# Nanobody design against a VbhA antitoxin domain

The target is a bacterial antitoxin VbhA domain-containing protein.

Target sequence: MGIKNDIEKFASDHKIALRDYQKSNLRNIEREYDGGKIDKDGVVNKVAFELKKEGRLLSSGEMRELKGKLH

Starting nanobody, numbered sequentially along the chain: QVQLVESGGGLVQAGGSLRLSCAASGRTVSSYTVGWFRQAPGKEREFVAAILSGSGSTYYADSVKGRFTISRDNAKNTVYLQMNSLKPEDTAVYYCAAKEKSSGYGRAERYSYWGQGTQVTVSS

Structure prediction before any mutation:
Amino acid sequence: MGIKNDIEKFASDHKIALRDYQKSNLRNIEREYDGGKIDKDGVVNKVAFELKKEGRLLSSGEMRELKGKLH
Amino acid sequence: QVQLVESGGGLVQAGGSLRLSCAASGRTVSSYTVGWFRQAPGKEREFVAAILSGSGSTYYADSVKGRFTISRDNAKNTVYLQMNSLKPEDTAVYYCAAKEKSSGYGRAERYSYWGQGTQVTVSS
């Protein structure tokens, strides 16, 4: 399983609906992570920015939770 | 478990070419994602190229795109790195590595099996 699936499960667990453009951006984030361009902190920051576009601000606790779910 | 042995390194002038080989034994190489990594003195090990298990899709670090080509020869159970238009900055020890899953293909810490390395030196 890839980190895109981990992020989507996190979103589902927190009742966050992802728009199609956000799902496409998660594929890009996954490629950057898999290719070694960003670490897990980079993933969390990019996901947080992505969710902010639609008004969802992750708490510090939620950001730590997301990081812990990335494989 | 798979064992990997690199060969083909050497000294070459800038602009030249080399082909590195990563010979696998113990297991069929196409069952693994195989990556090439390199490390220059005083620098961190960096991703160069990968060929994914199953699909055979290839990926390259930006610094080598258009100059290096990774390929797989299943009959010889060997992965190659063709390096063209070599630059002094390509000087490093080159390692091949293998992992079972295709995710994390550019992340050295995700690779379980490593060769001993082969030195590539590009003179100006």
């Amino acid at each position: 399983m890839g980190i895109k699936n981990d992020i989507e499960k996190f979103a589902s667990d927190h009742k966050i609906a992802l728009r199609d453009y956000q799902k496409s951006n998660l594929r890009n984030i996954e490629r950057e992570y898999d290719g070694g361009k960003i670490d897990k902190d980079g993933v969390v920051n990019k996901v947080a920015f992505e969710l902010k576009k639609e008004g969802r601000l992750l708490s510090s606790g939620e950001m730590r939770e997301l990081k812990g779910k990335l494989h | 478990q798979v064992q990997l042995v690199e060969s083909g390194g050497g000294l070459v002038q800038a602009g030249g070419s080399l082909r590195l080989s990563c010979a696998a034994s113990g297991r069929t190489v196409s069952s693994y994602t195989v990556g090439w990594f390199r490390q220059a003195p005083g620098k961190e090990r960096e991703f160069v190229a990968a060929i994914l298990s199953g699909s055979g899709s290839t990926y390259y670090a930006d610094s080598v795109k258009g100059r290096f080509t990774i390929s797989r020869d299943n009959a010889k159970n060997t992965v190659y790195l063709q390096m063209n238009s070599l630059k002094p900055e390509d000087t490093a020890v080159y390692y091949c590595a293998a992992k079972e899953k295709s995710s994390g293909y550019g992340r050295a810490e995700r690779y379980s099996y490593w060769g001993q390395g082969t030195q590539v030196t590009v003179s100006s």

All structures here are computed, and each binding change expresses a model's assessment of the predicted interface rather than a measurement.

## CDR3 and the target's D34

Round 1 mutates the nanobody from Y to F at position 59, in CDR2, and G to Y at position 104, in CDR3. Y59 has no lasting target contact, while G104 hydrogen-bonds through its backbone to target D34. The pair is predicted to diminish binding. The model cannot place the variant reliably, so the cause is unclear, and the starting design remains the template.

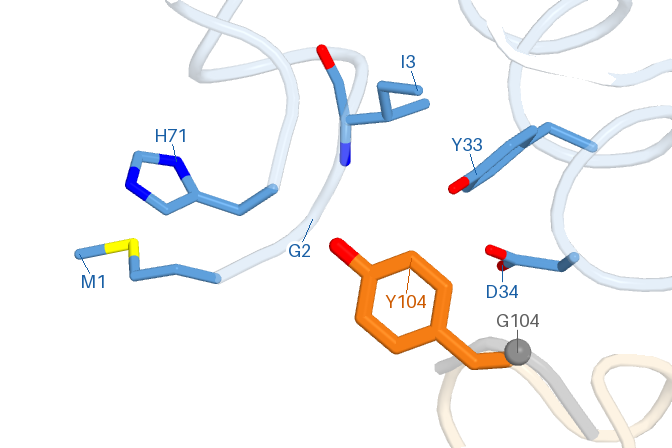
G to Y at position 104 near target Y33, D34 and H71, with the old side chain gray, the new one orange and target residues blue. Dashes in these pictures mark polar contacts in a single prediction; only those that persist from model to model count as bonds in the text.

Round 2 changes four CDR3 residues: S to L at position 103, Y to P at 105, G to A at 106 and R to N at 107. S103 grazes target M1 and D34. Y105 and G106 form backbone-to-backbone hydrogen bonds with target D34, and Y105 rests on D34 and G35. R107 bonds to the target backbone at Y33 and I38 and lies against Y33 and G36. The set is computed to be unfavorable, with no dependable pose. Proline lacks an amide hydrogen and asparagine lacks arginine's reach, so either could disturb this network.

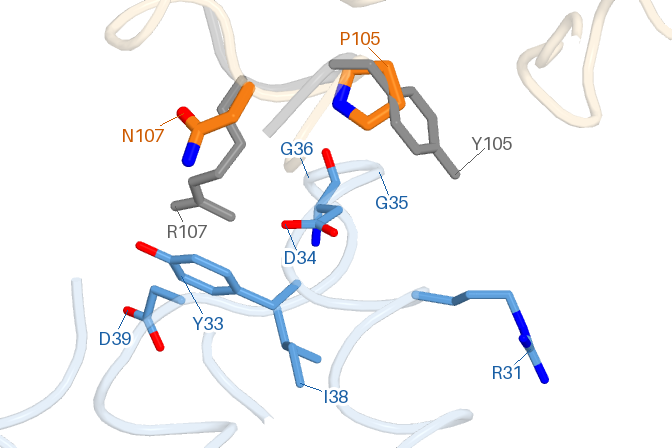
R to N at 107 and Y to P at 105, overlaid on the template pose near target Y33, D34 and G35.

Round 3 combines G to Y at position 104 with Y to W at 105, two residues whose backbones bond to target D34. This is predicted to boost binding greatly and becomes the template. Both bonds survive. Y104 now packs against target Y33 and bonds to the backbone of H71, while W105 covers target D34 and G35. Added aromatic surface probably helps, though Y104 also appeared in round 1 and cannot take sole credit.

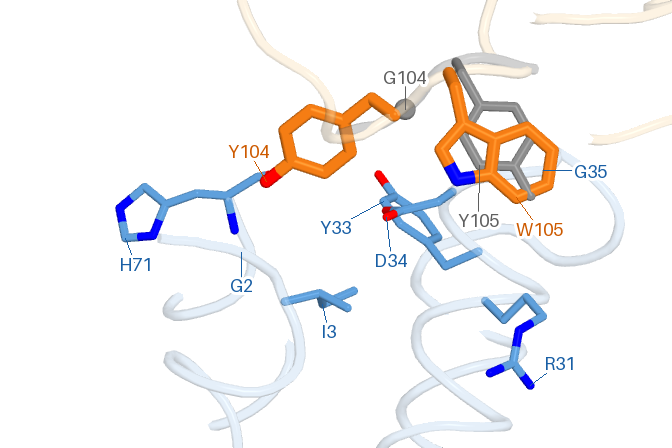
Y to W at 105 and G to Y at 104 beside target Y33, D34, G35 and H71.

Round 4 tries S to N at position 103, G to D at 106, R to H at 107 and R to L at 110. The first three hold their earlier contacts around target D34, and R110 bonds to the backbone of target H71. The result is computed to be strongly unfavorable, and no clear pose emerges. Removing two arginines while adding an acid near target D34 may create a poor charge match.

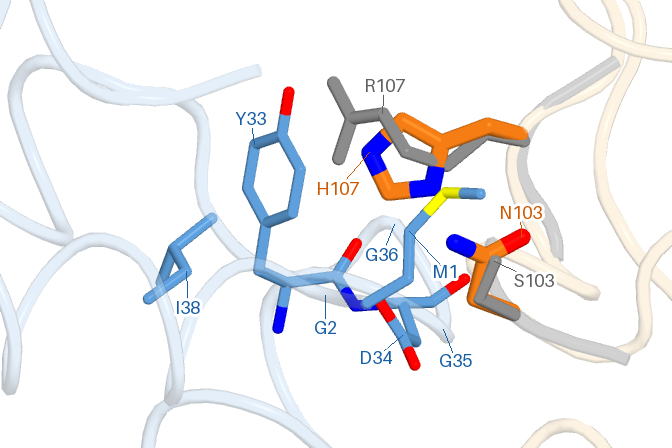
R to H at 107 and S to N at 103, overlaid near target M1, Y33 and D34.

Round 5 introduces S to R at position 103, Y to F at 104, W to S at 105 and R to E at 110. The original residues touch target M1, Y33, D34, G35 and H71. These mutations are predicted to diminish binding sharply, leaving the placement uncertain. Serine offers little packing surface, and glutamate cannot donate arginine's hydrogen bond.

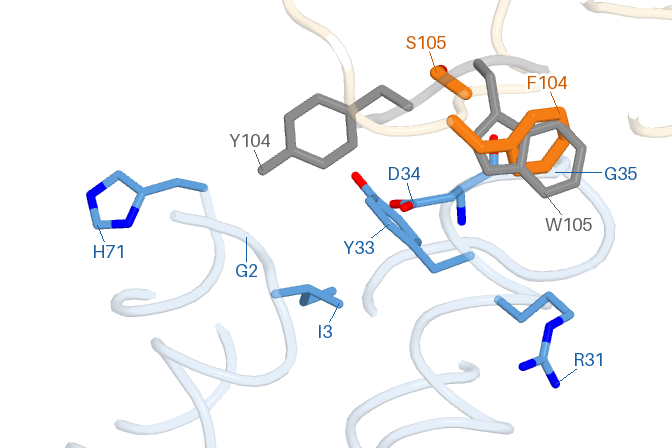
Y to F at 104 and W to S at 105, overlaid near target Y33, D34 and G35.

Round 6 takes Y to F at position 104, W to Y at 105, G to I at 106 and R to Y at 110. The first three bond to target D34, and R110 to H71. The combination is computed to be very unfavorable and yields no trustworthy pose. Positions 104 and 105 stay aromatic, but branched isoleucine may crowd the backbone pairing at 106.

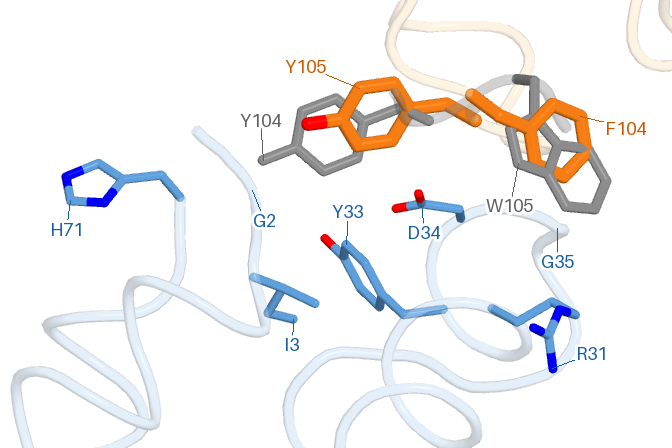
Y to F at 104 and W to Y at 105, overlaid near target Y33, D34 and H71.

## The periphery and the CDR3 arginines

Round 7 makes V to I at position 29, in CDR1, and Y to F at 59. V29 has no steady contact, and in this template Y59 brushes target R31. These conservative mutations are predicted to diminish binding substantially. I29 stays clear of the target and F59 still brushes R31, so the contacts do not explain the loss.

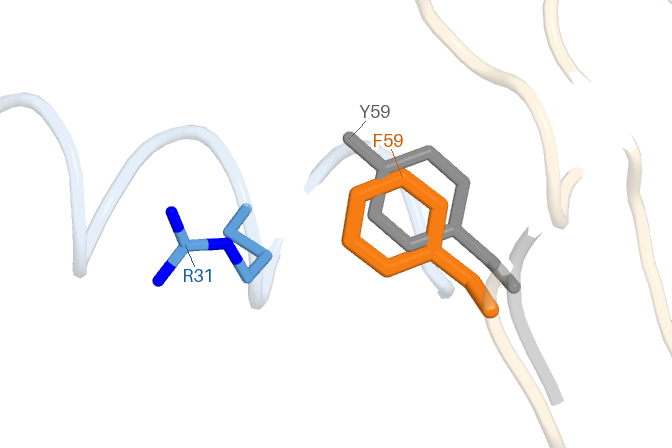
Y to F at 59 beside target R31.

Round 8 changes R to S at position 107 and R to H at 110, which reach the target backbone at Y33 and I38, and at H71, respectively. The pair is computed to be highly unfavorable, without a settled pose. Shorter side chains probably struggle to span these distances.

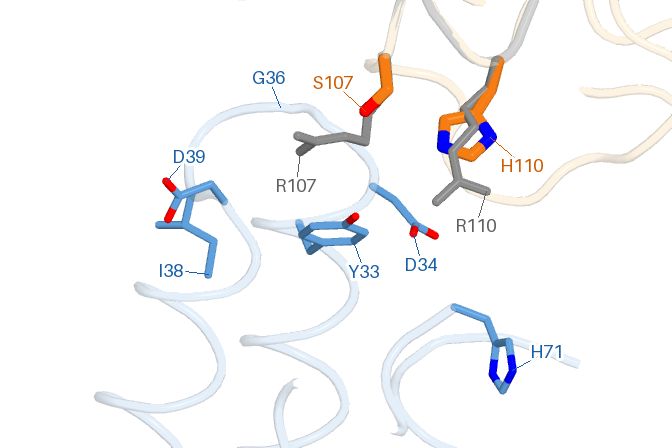
R to S at 107 and R to H at 110, overlaid near target Y33, I38 and H71.

Round 9 pairs K to I at position 101, a CDR3 site without stable contact, with R to H at 107, which bridges target Y33 and I38. This is predicted to diminish binding. H107 keeps the bond to target Y33 and packs on Y33, D34 and G36, but the I38 bond disappears. Arginine's reach seems useful, although I101, still out of contact, may contribute to the loss.

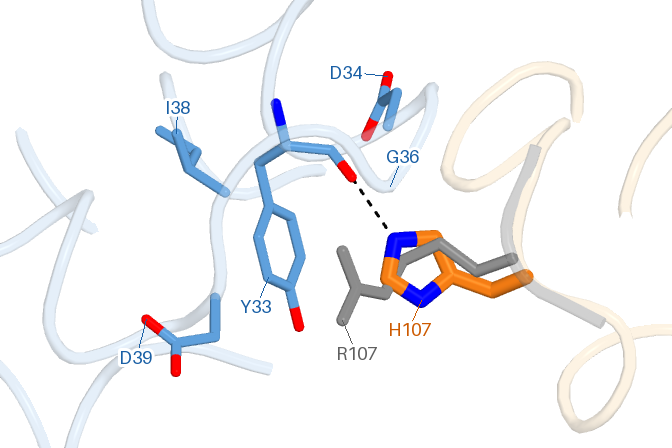
R to H at 107 among target Y33, D34, G36 and I38.

## The CDR3 tip and its flanks

Round 10 substitutes Y to H at position 104 and G to Y at 106. Both bond to target D34, and Y104 also meets Y33 and H71. The variant is computed to be strongly unfavorable and cannot be positioned with confidence. A ring at 106 may not fit where the backbones meet.

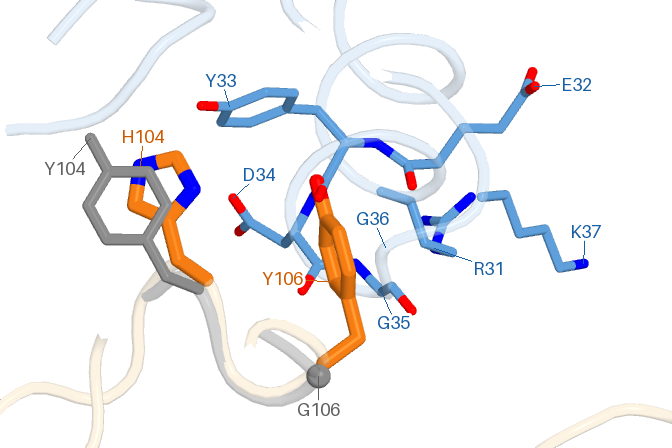
Y to H at 104 and G to Y at 106, overlaid near target Y33, D34 and G35.

Round 11 brings S to G at position 53, in CDR2, plus K to G at 101, S to D at 102 and S to Q at 112, in CDR3. None of the four contacts the target steadily. Together they are predicted to boost binding greatly, and all enter the template. The new residues make no steady contacts either, but R110 gains a hydrogen bond to target Y33, while Y104 no longer shows its bond to H71. The loop may settle differently, though no single mutation can be credited.

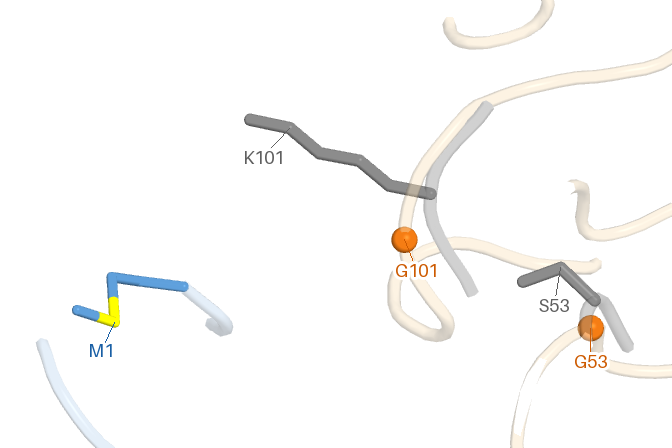
K to G at 101 and S to G at 53, with target M1.

Round 12 applies G to S at position 101, D to S at 102, Y to G at 104 and W to Y at 105. The first two sit off the interface, while the aromatics pack on target Y33, D34 and G35. This is computed to be very unfavorable, with an uncertain pose. It plausibly undoes both the aromatic packing and the loop adjustment.

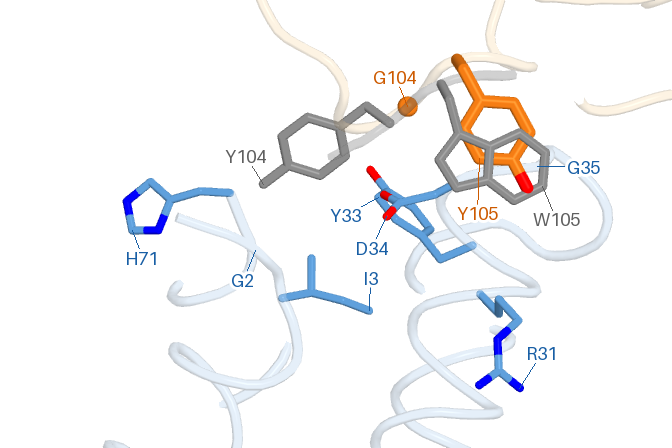
W to Y at 105 and Y to G at 104 near target Y33, D34 and G35.

Round 13 mutates Y to V at position 104 and R to Y at 107, both of which lie against target Y33. The pair is predicted to diminish binding markedly, and no reliable pose remains. Valine offers less surface, and tyrosine is unlikely to reproduce arginine's bonds to two backbone sites.

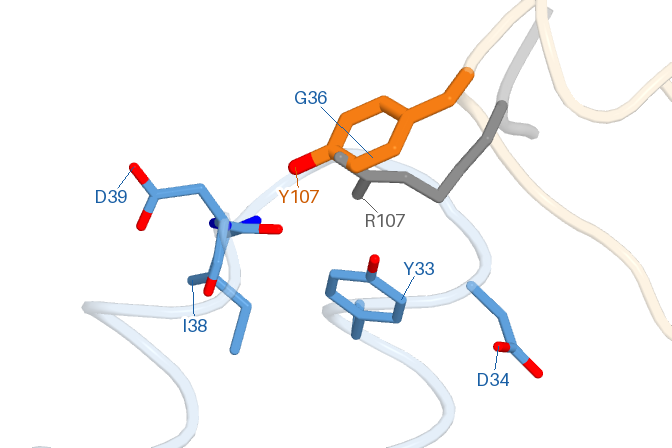
R to Y at 107, overlaid near target Y33, G36 and I38.

Round 14 makes V to I at position 29, Y to G at 104, W to Y at 105 and A to S at 108. V29 and A108 lack steady contacts, while the aromatics cover target Y33, D34 and G35. The outcome is computed to be strongly unfavorable. The bonds to target D34 persist and Y105 still packs, but G104 loses the contact with Y33. Backbone bonds alone therefore seem insufficient, although the non-contacting I29 and S108 could share the blame.

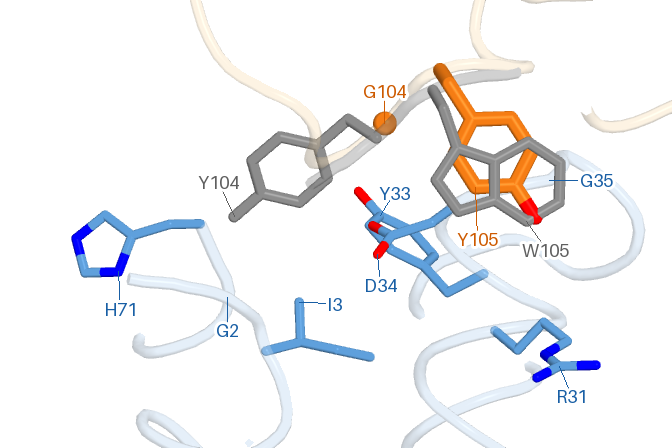
W to Y at 105 and Y to G at 104 beside target Y33, D34 and G35.

## The backbone pairing and its neighbors

Round 15 tries S to V at position 103, which skims target M1, G2 and D34, and G to Y at 106, which pairs with the D34 backbone. These are predicted to diminish binding severely, with no clear placement. As in round 10, crowding at 106 is a plausible cause.

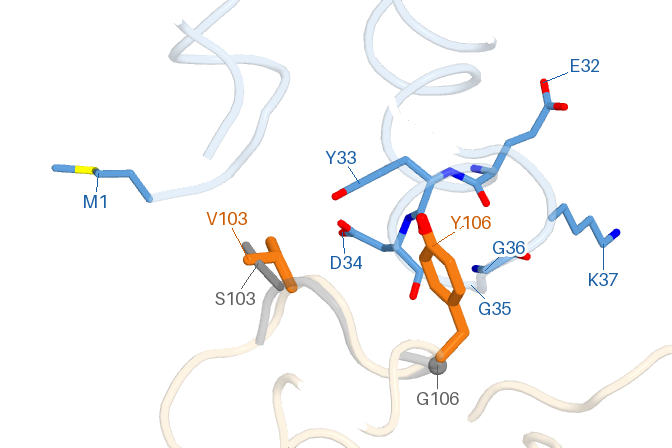
G to Y at 106 and S to V at 103, overlaid near target M1, D34 and G35.

Round 16 combines Y to S at position 59, lightly touching target R31, with G to I at 106, bonded to target D34. The pair is computed to be highly unfavorable and lacks a credible pose. Position 106 may need glycine's small size or flexibility, but losing Y59 could also matter.

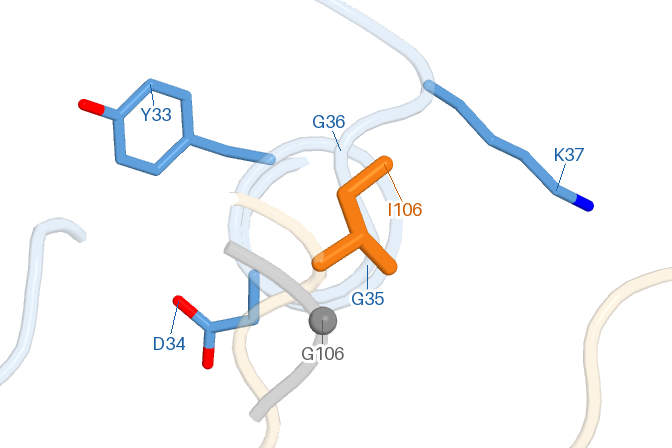
G to I at 106, overlaid near target D34, G35 and G36.

Round 17 introduces Y to R at position 59, Y to S at 104, G to F at 106 and R to F at 107. The old residues span target R31, Y33, D34, G36 and I38. The set is predicted to diminish binding greatly, leaving the pose unresolved. The rings added at 106 and 107 probably cannot replace a close backbone approach and side-chain hydrogen bonds.

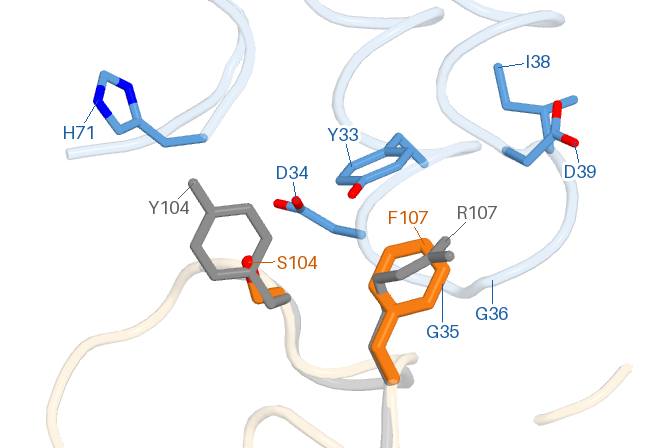
R to F at 107 and Y to S at 104, overlaid near target Y33, D34 and I38.

Round 18 changes Y to D at position 104, W to H at 105, G to S at 106 and R to G at 110. The first three bond to target D34, and R110 to Y33 and H71. This is computed to be very unfavorable, again without a dependable pose. Packing surface and the arginine are gone, and the new aspartate may repel target D34.

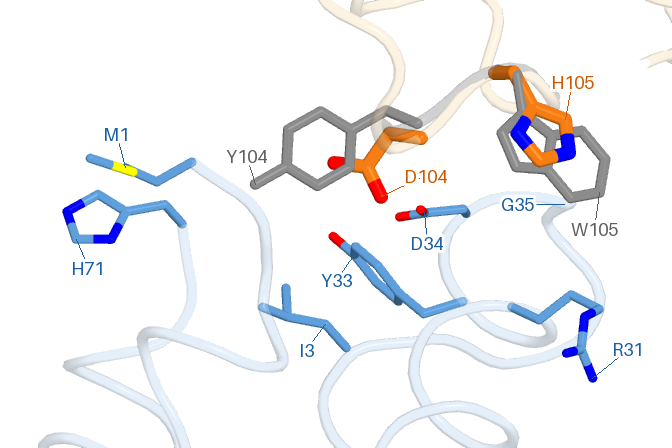
Y to D at 104 and W to H at 105, overlaid near target Y33, D34 and H71.

## The whole interface

The best design is the round 11 template, which also carries both round 3 mutations. It is predicted to bind far better than the start, with moderate confidence in the modelled interface.

Final nanobody: QVQLVESGGGLVQAGGSLRLSCAASGRTVSSYTVGWFRQAPGKEREFVAAILGGSGSTYYADSVKGRFTISRDNAKNTVYLQMNSLKPEDTAVYYCAAKEGDSYWGRAERYQYWGQGTQVTVSS

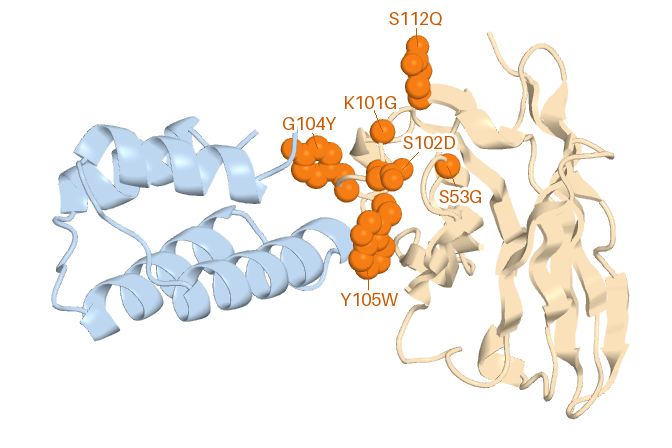
The final complex, with the target pale blue, the nanobody pale orange and side chains that differ from the start as orange spheres.

The predictions favor a CDR3 whose backbone at positions 104 to 106 bonds to target D34, with Y104 against target Y33, W105 over target D34 and G35, and glycine at 106. They favor long hydrogen-bond donors nearby: R107 for the target backbone at Y33 and I38, and R110 for target Y33 and H71. Framework D62, never mutated, supplies a salt bridge to target K37. The nanobody's G53, G101, D102 and Q112 are favored as a group, probably indirectly.

Because mutations always came in groups, preferences at single positions remain inferences. With that caution, the predictions argue against smaller aromatics at 104 and 105, any side chain at 106, and replacing either arginine or Y59.